# Fitting a nanobody to a helical face of HypA

How does a binder cover exposed hydrophobic side chains when charged ones lie all around them? That is the problem posed by this largely helical site on the hydrogenase maturation factor HypA from Thermoplasmata, where phenylalanines and isoleucine sit among glutamates and lysines.

Target sequence: MHEFSVMSQIIDGLIEESKKWNAVKVEEVFLDLGDFTMLGEEQLKFSYEILSKDTILQGSTLTINHVKGTIECDCGFKGEMSPSEDSPHRIVPILECPKCRGPARIVNGRECTIKNLRLVVPDV

Starting nanobody: QVQLQESGGGLVQAGGSLRLSCAASGNIDSNYAVGWYRQAPGKEREFVAGIYESDTYYADSVKGRFTISRDNAKNTVYLQMNSLKPEDTAVYYCAAFDITSGNGYWGQGTQVTVSS

All structures and binding effects described here are predicted, not measured. Numbering runs sequentially along each chain, without an antibody scheme. Every mutation is in the nanobody, and each trial is compared with the parent, the best design so far.

## Trial 1: F97K

The binder's F97, in CDR3, rests against target M1 and F4. What is expected of lysine here?

Binding is likely much impaired, and the variant has no reliable pose. Lysine probably brings a charge to a hydrophobic patch that offers nothing to pair with it.

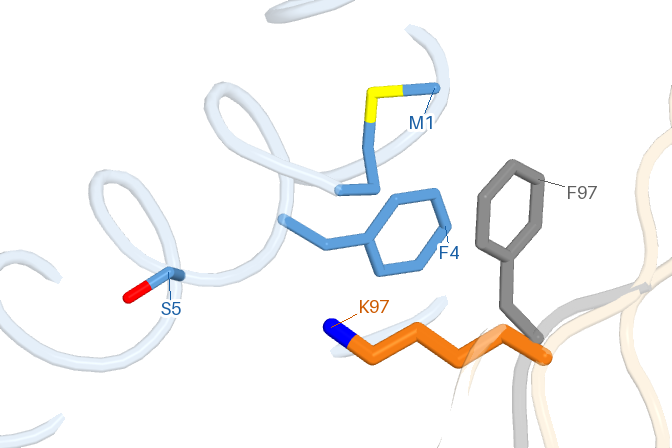
F97K near target M1, F4 and S5, with the old side chain gray, the new one orange and target residues blue. Dashes in these pictures mark polar contacts in a single prediction; the discussion ignores those that don't recur across predictions.

## Trial 2: D55Y

In CDR2, the binder's D55 forms a salt bridge with target K53. Does tyrosine raise, lower or preserve predicted binding?

It lowers it, leaving the docking uncertain. In the starting pose, a bulky neutral ring seems a poor exchange for a charge pair.

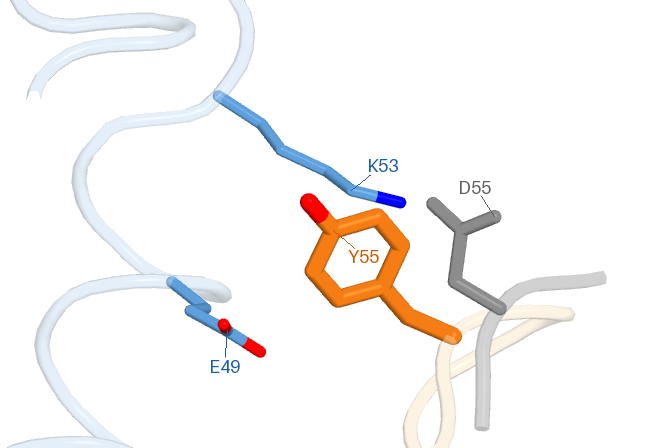
D55Y beside target E49 and K53.

## Trial 3: D55Y/Y57A

D55Y now comes with alanine in place of CDR2's Y57, which lies against target F46, E49 and I50. If only predicted improvements are worth making, does this pair qualify?

It does not: predicted binding falls sharply, with no dependable pose. The fall exceeds that of D55Y alone, suggesting that the ring at 57 supplies useful packing.

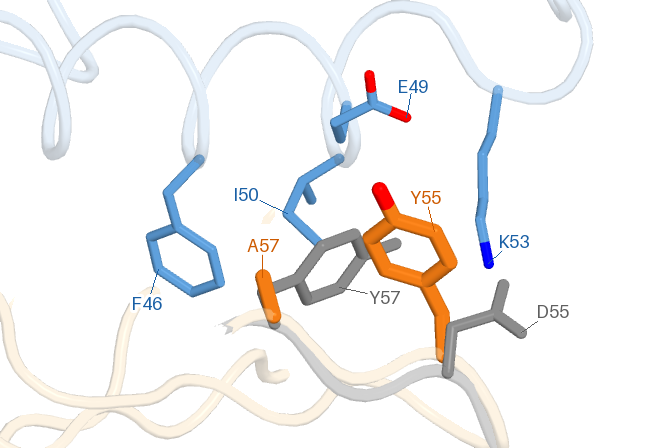
D55Y/Y57A with target F46, E49, I50 and K53.

## Trial 4: I99F

The binder's I99, in CDR3, packs against target I50. Will the target be held less tightly with phenylalanine there?

Yes, far less tightly by prediction, and no clear arrangement emerges. Both residues are hydrophobic, so shape may be the issue: a rigid ring might not fit where a branched chain does.

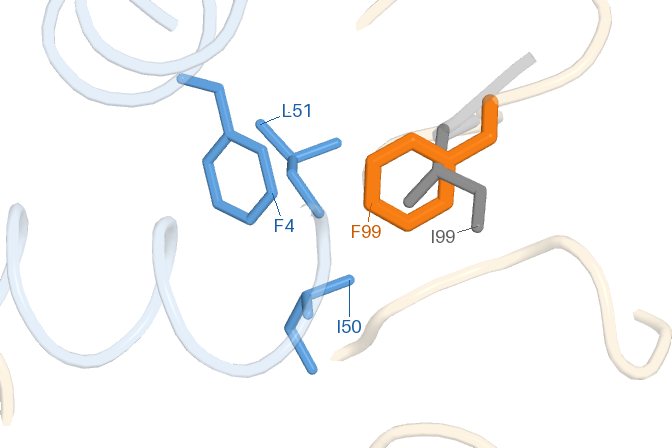
I99F near target F4, I50 and L51.

## Trial 5: Y57N

Asparagine alone replaces the binder's Y57, the ring covering target F46, E49 and I50. Would this variant bind less well than the parent?

Yes, it is expected to bind much less well, and its placement is unresolved. A small polar amide probably cannot replace that broad aromatic surface.

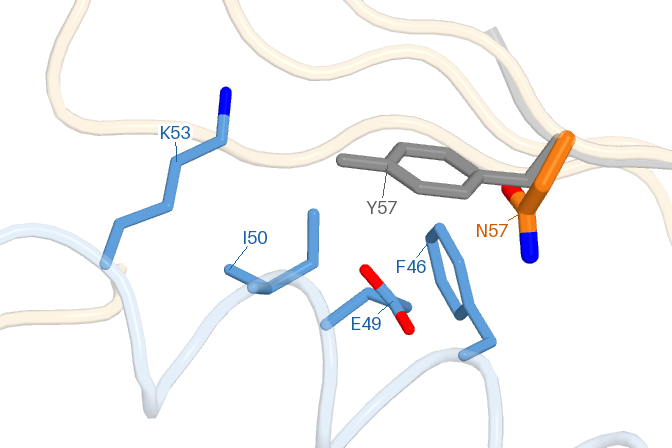
Y57N with target F46, E49, I50 and K53.

## Trial 6: Y57A/Y58L/I99T

Besides the binder's Y57, on target F46, E49 and I50, and its I99, on I50, this trial changes CDR2's Y58, which grazes target E42. Is the trio predicted to strengthen or weaken binding?

It is predicted to weaken it greatly, with no credible pose. Shrinking two partners of target I50 is a plausible cause, though the individual effects cannot be separated.

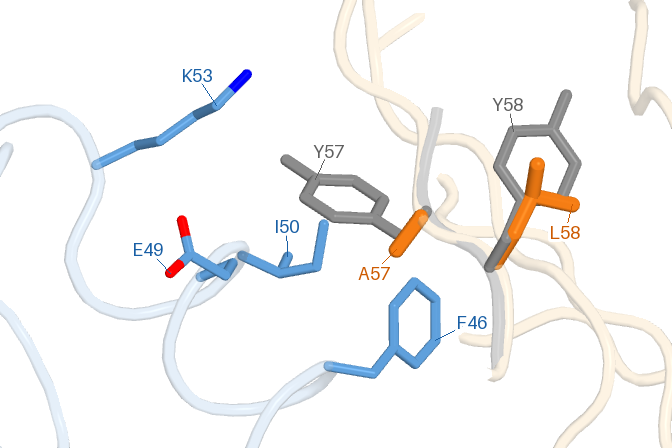
Y57A and Y58L with target F46, E49, I50 and K53.

## Trial 7: F97V

Valine replaces the binder's F97 against target M1 and F4. How should it compare with the parent?

Binding is likely impaired, though less than with lysine, and the pose is again uncertain. Valine keeps the hydrophobic character but is probably too short to cover the patch.

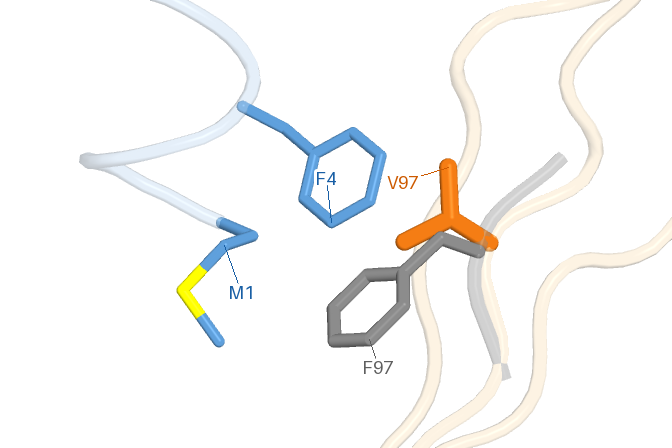
F97V beside target M1 and F4.

## Trial 8: A33S/Y58W/A59I

The binder's A33, in CDR1, contacts target I50, while Y58 and A59 in CDR2 only brush target E42. Do these mutations raise, lower or preserve predicted binding?

They lower it steeply, and the complex cannot be placed with confidence. A hydroxyl beside I50 or extra bulk in CDR2 could be responsible; the trial cannot say which.

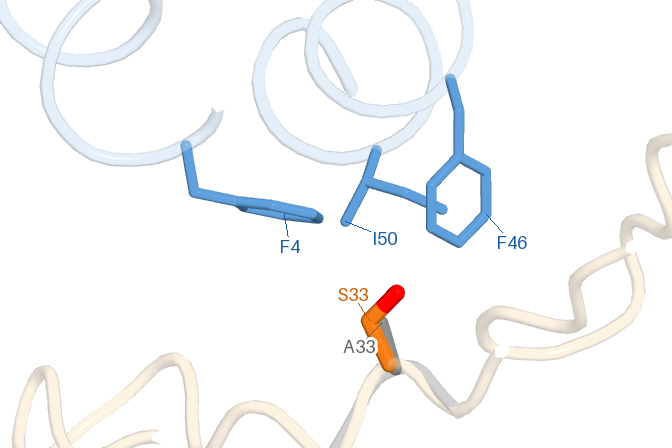
A33S near target F4, F46 and I50.

## Trial 9: V34L

CDR1's V34 makes only marginal contact with target F46. On a budget reserved for predicted gains, does leucine qualify?

No, predicted binding is about flat, and the parent stays. Leucine is just as remote from F46, probably because this side chain points into the nanobody's core.

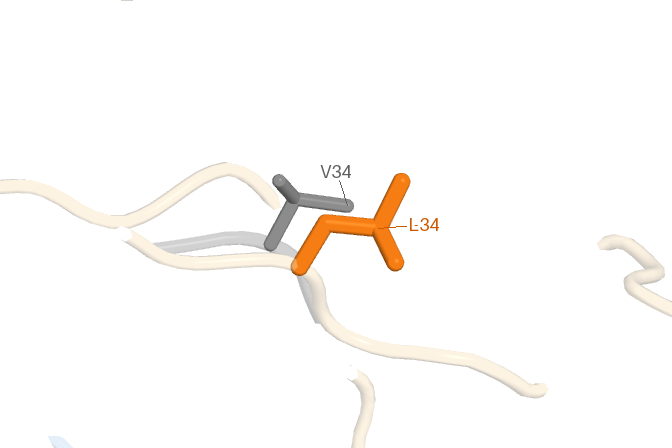
V34L, with no target residue close enough to draw.

## Trial 10: G50S/D55E/Y57N

In the binder's CDR2, G50 skims target F46, D55 pairs with target K53, and Y57 covers target F46, E49 and I50. Will changing all three loosen the modelled grip?

Yes, considerably, and no trustworthy pose remains. Y57N does comparable damage alone, so little can be concluded about the other two mutations.

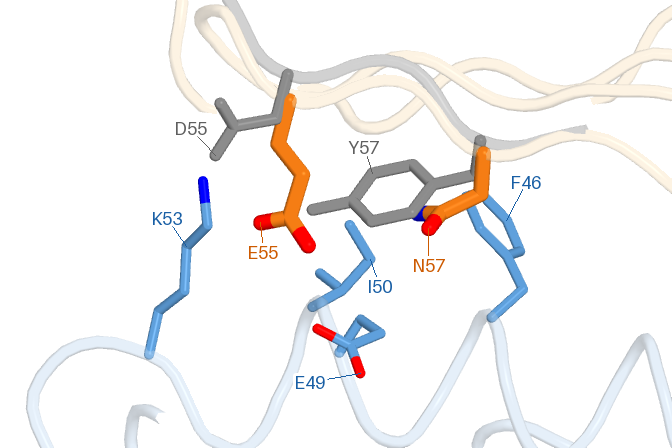
D55E and Y57N with target F46, E49, I50 and K53.

## Trial 11: G50T/E53K

The binder's G50 is barely in reach of target F46, and its E53, also in CDR2, forms a salt bridge with target K53. Would threonine and lysine bind less well?

Yes, much less well in the prediction, with no settled docking. Lysine facing lysine may repel, and threonine may crowd F46, but neither mutation is tested alone.

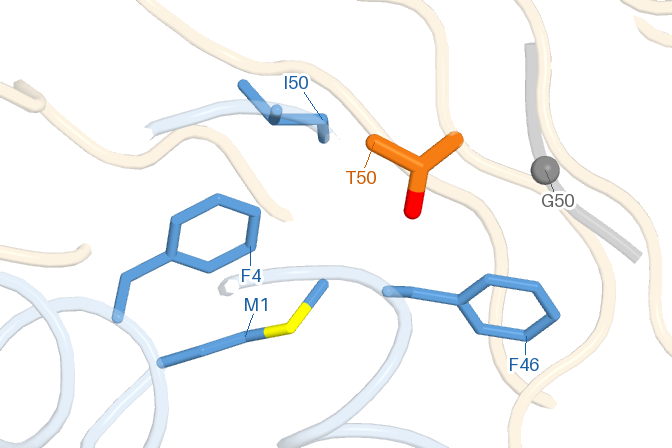
G50T near target M1, F4, F46 and I50.

## Trial 12: V34M/Y57F/G104W

The binder's V34 grazes target F46, its Y57 lies on F46, E49 and I50, and CDR3's G104 has no steady target contact. Is this combination predicted to strengthen or weaken binding?

It is predicted to strengthen it greatly, and the variant becomes the parent. The binder's W104 now packs against target M1 and F4, its F57 lies on K45, F46 and E49, and its M34 stays marginal.

The pose also shifts. Binder A33 gains target F46, binder Y37 hydrogen-bonds to target Q43, and binder Y52 trades target K53 for E49. Binder D55 loses its salt bridge to K53, and binder R45 its backbone hydrogen bond to Q43. The new tryptophan surface is an appealing explanation for the gain, but the three mutations share the credit.

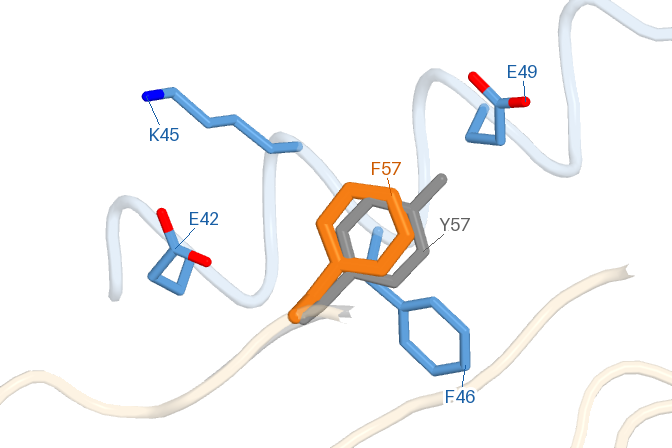
Y57F with target E42, K45, F46 and E49.

## Trial 13: Y58P/F97Y

In this parent, the binder's Y58 makes a backbone hydrogen bond to target E42, and its F97 sits against target F4, I50 and L51. What is expected of proline and tyrosine?

Binding is likely improved, and both mutations carry forward. The binder's Y97 keeps the same partners, its P58 only brushes E42, and its Y37 stops packing on Q43. These contacts do not explain the gain. Proline might stiffen CDR2, but neither mutation is isolated.

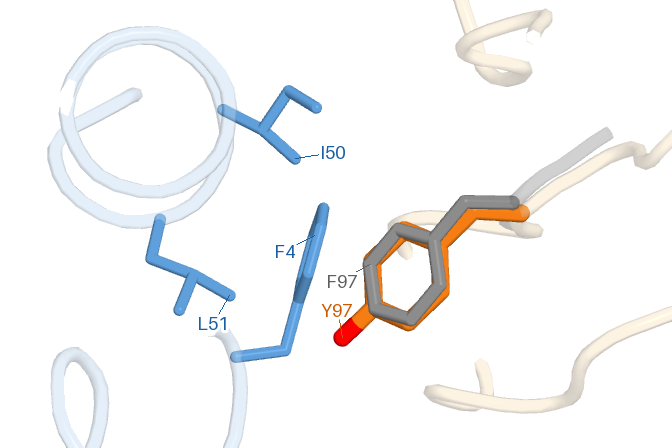
F97Y against target F4, I50 and L51.

## Trial 14: F57Y/Y97K

The binder's F57 covers target K45, F46 and E49, while its Y97 contacts target F4, I50 and L51. Does changing both raise, lower or preserve predicted binding?

It lowers it drastically, and the pose becomes unreliable. Lysine at 97 is the likelier cause, given the first trial, although the restored hydroxyl at 57 may contribute.

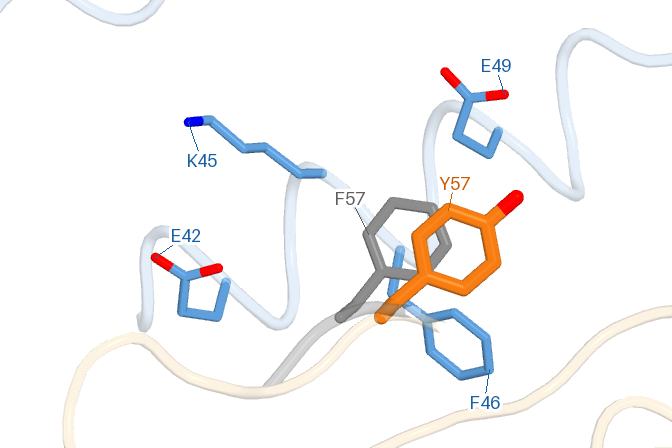
F57Y with target E42, K45, F46 and E49.

## Trial 15: A33Y

The binder's A33 nestles against target F46 and I50. If a mutation must improve predicted binding to earn a place, does tyrosine qualify?

No, predicted binding drops heavily, with no convincing pose. Where a methyl group already reaches the target, there is probably no room for a ring.

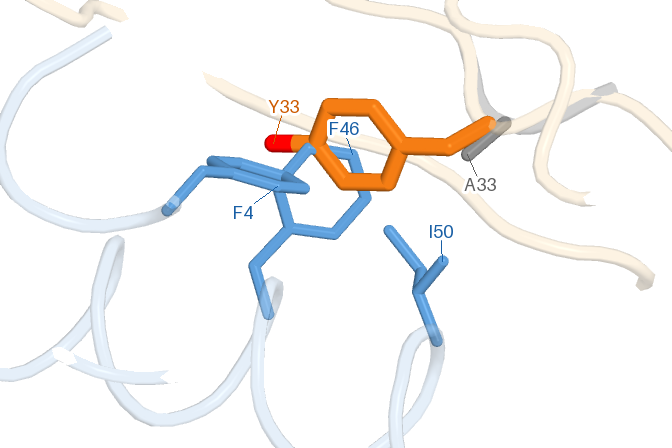
A33Y near target F4, F46 and I50.

## Trial 16: D55K

The binder's D55 now lies against target E49, one negative charge beside another. Will lysine leave the target less tightly bound?

No, it is predicted to be bound more tightly, and D55K is kept. The binder's K55 packs on E49 and forms a salt bridge with it. Binder E53 no longer sits close to that glutamate, and binder Y37 regains its packing on Q43. Turning repulsion into attraction probably explains the gain: the charge that suits position 55 appears to depend on the pose.

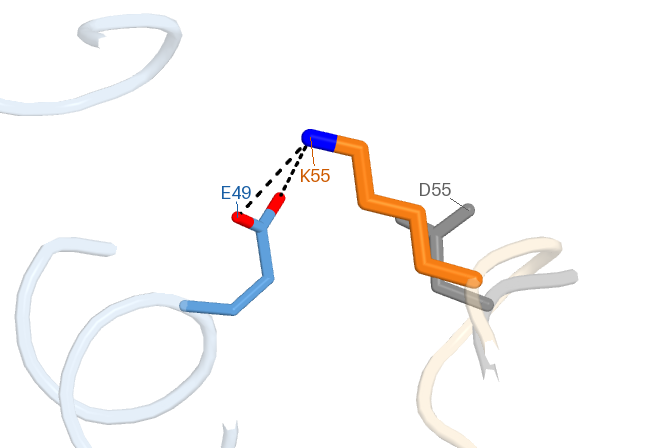
D55K beside target E49.

## What this target wants

The best design carries V34M/D55K/Y57F/Y58P/F97Y/G104W. It is predicted to bind far better than the start, with a confidently modelled interface.

Final nanobody: QVQLQESGGGLVQAGGSLRLSCAASGNIDSNYAMGWYRQAPGKEREFVAGIYESKTFPADSVKGRFTISRDNAKNTVYLQMNSLKPEDTAVYYCAAYDITSGNWYWGQGTQVTVSS

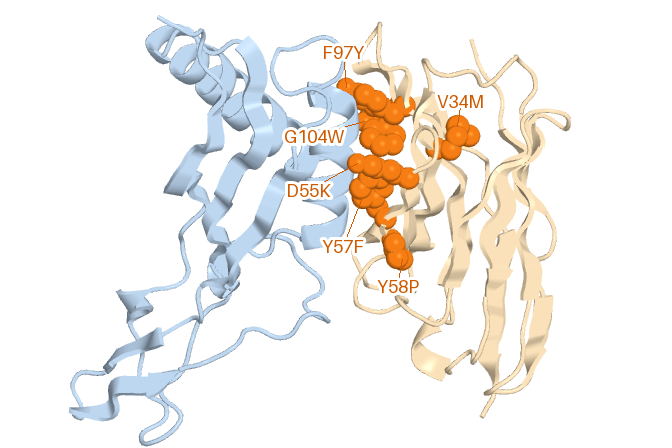
The final complex, with the target pale blue, the binder pale orange and side chains that differ from the start as orange spheres.

The predictions favor aromatic cover for the target's hydrophobic residues. Binder Y97 meets target F4, I50 and L51, while binder W104 covers M1 and F4, joined at M1 by W106. Binder F47 and F57 both pack on target F46, and binder Y52 lies on E49 and I50. Closer quarters seem to need modest nonpolar side chains: alanine at binder position 33 and isoleucine at 99, both against target I50.

Around this core, the predictions favor complementary polar partners. Binder K55 pairs with target E49, framework K63 pairs with target E42, and framework Y37 hydrogen-bonds to target Q43. The binder's D60 remains near the like charges of target E41 and E42, an untested mismatch.

They disfavor lysine or valine at binder position 97, small replacements for the ring at 57, and bulky rings at 33 or 99. They also argue against an acid facing target E49, so charges are worth rechecking whenever the pose moves.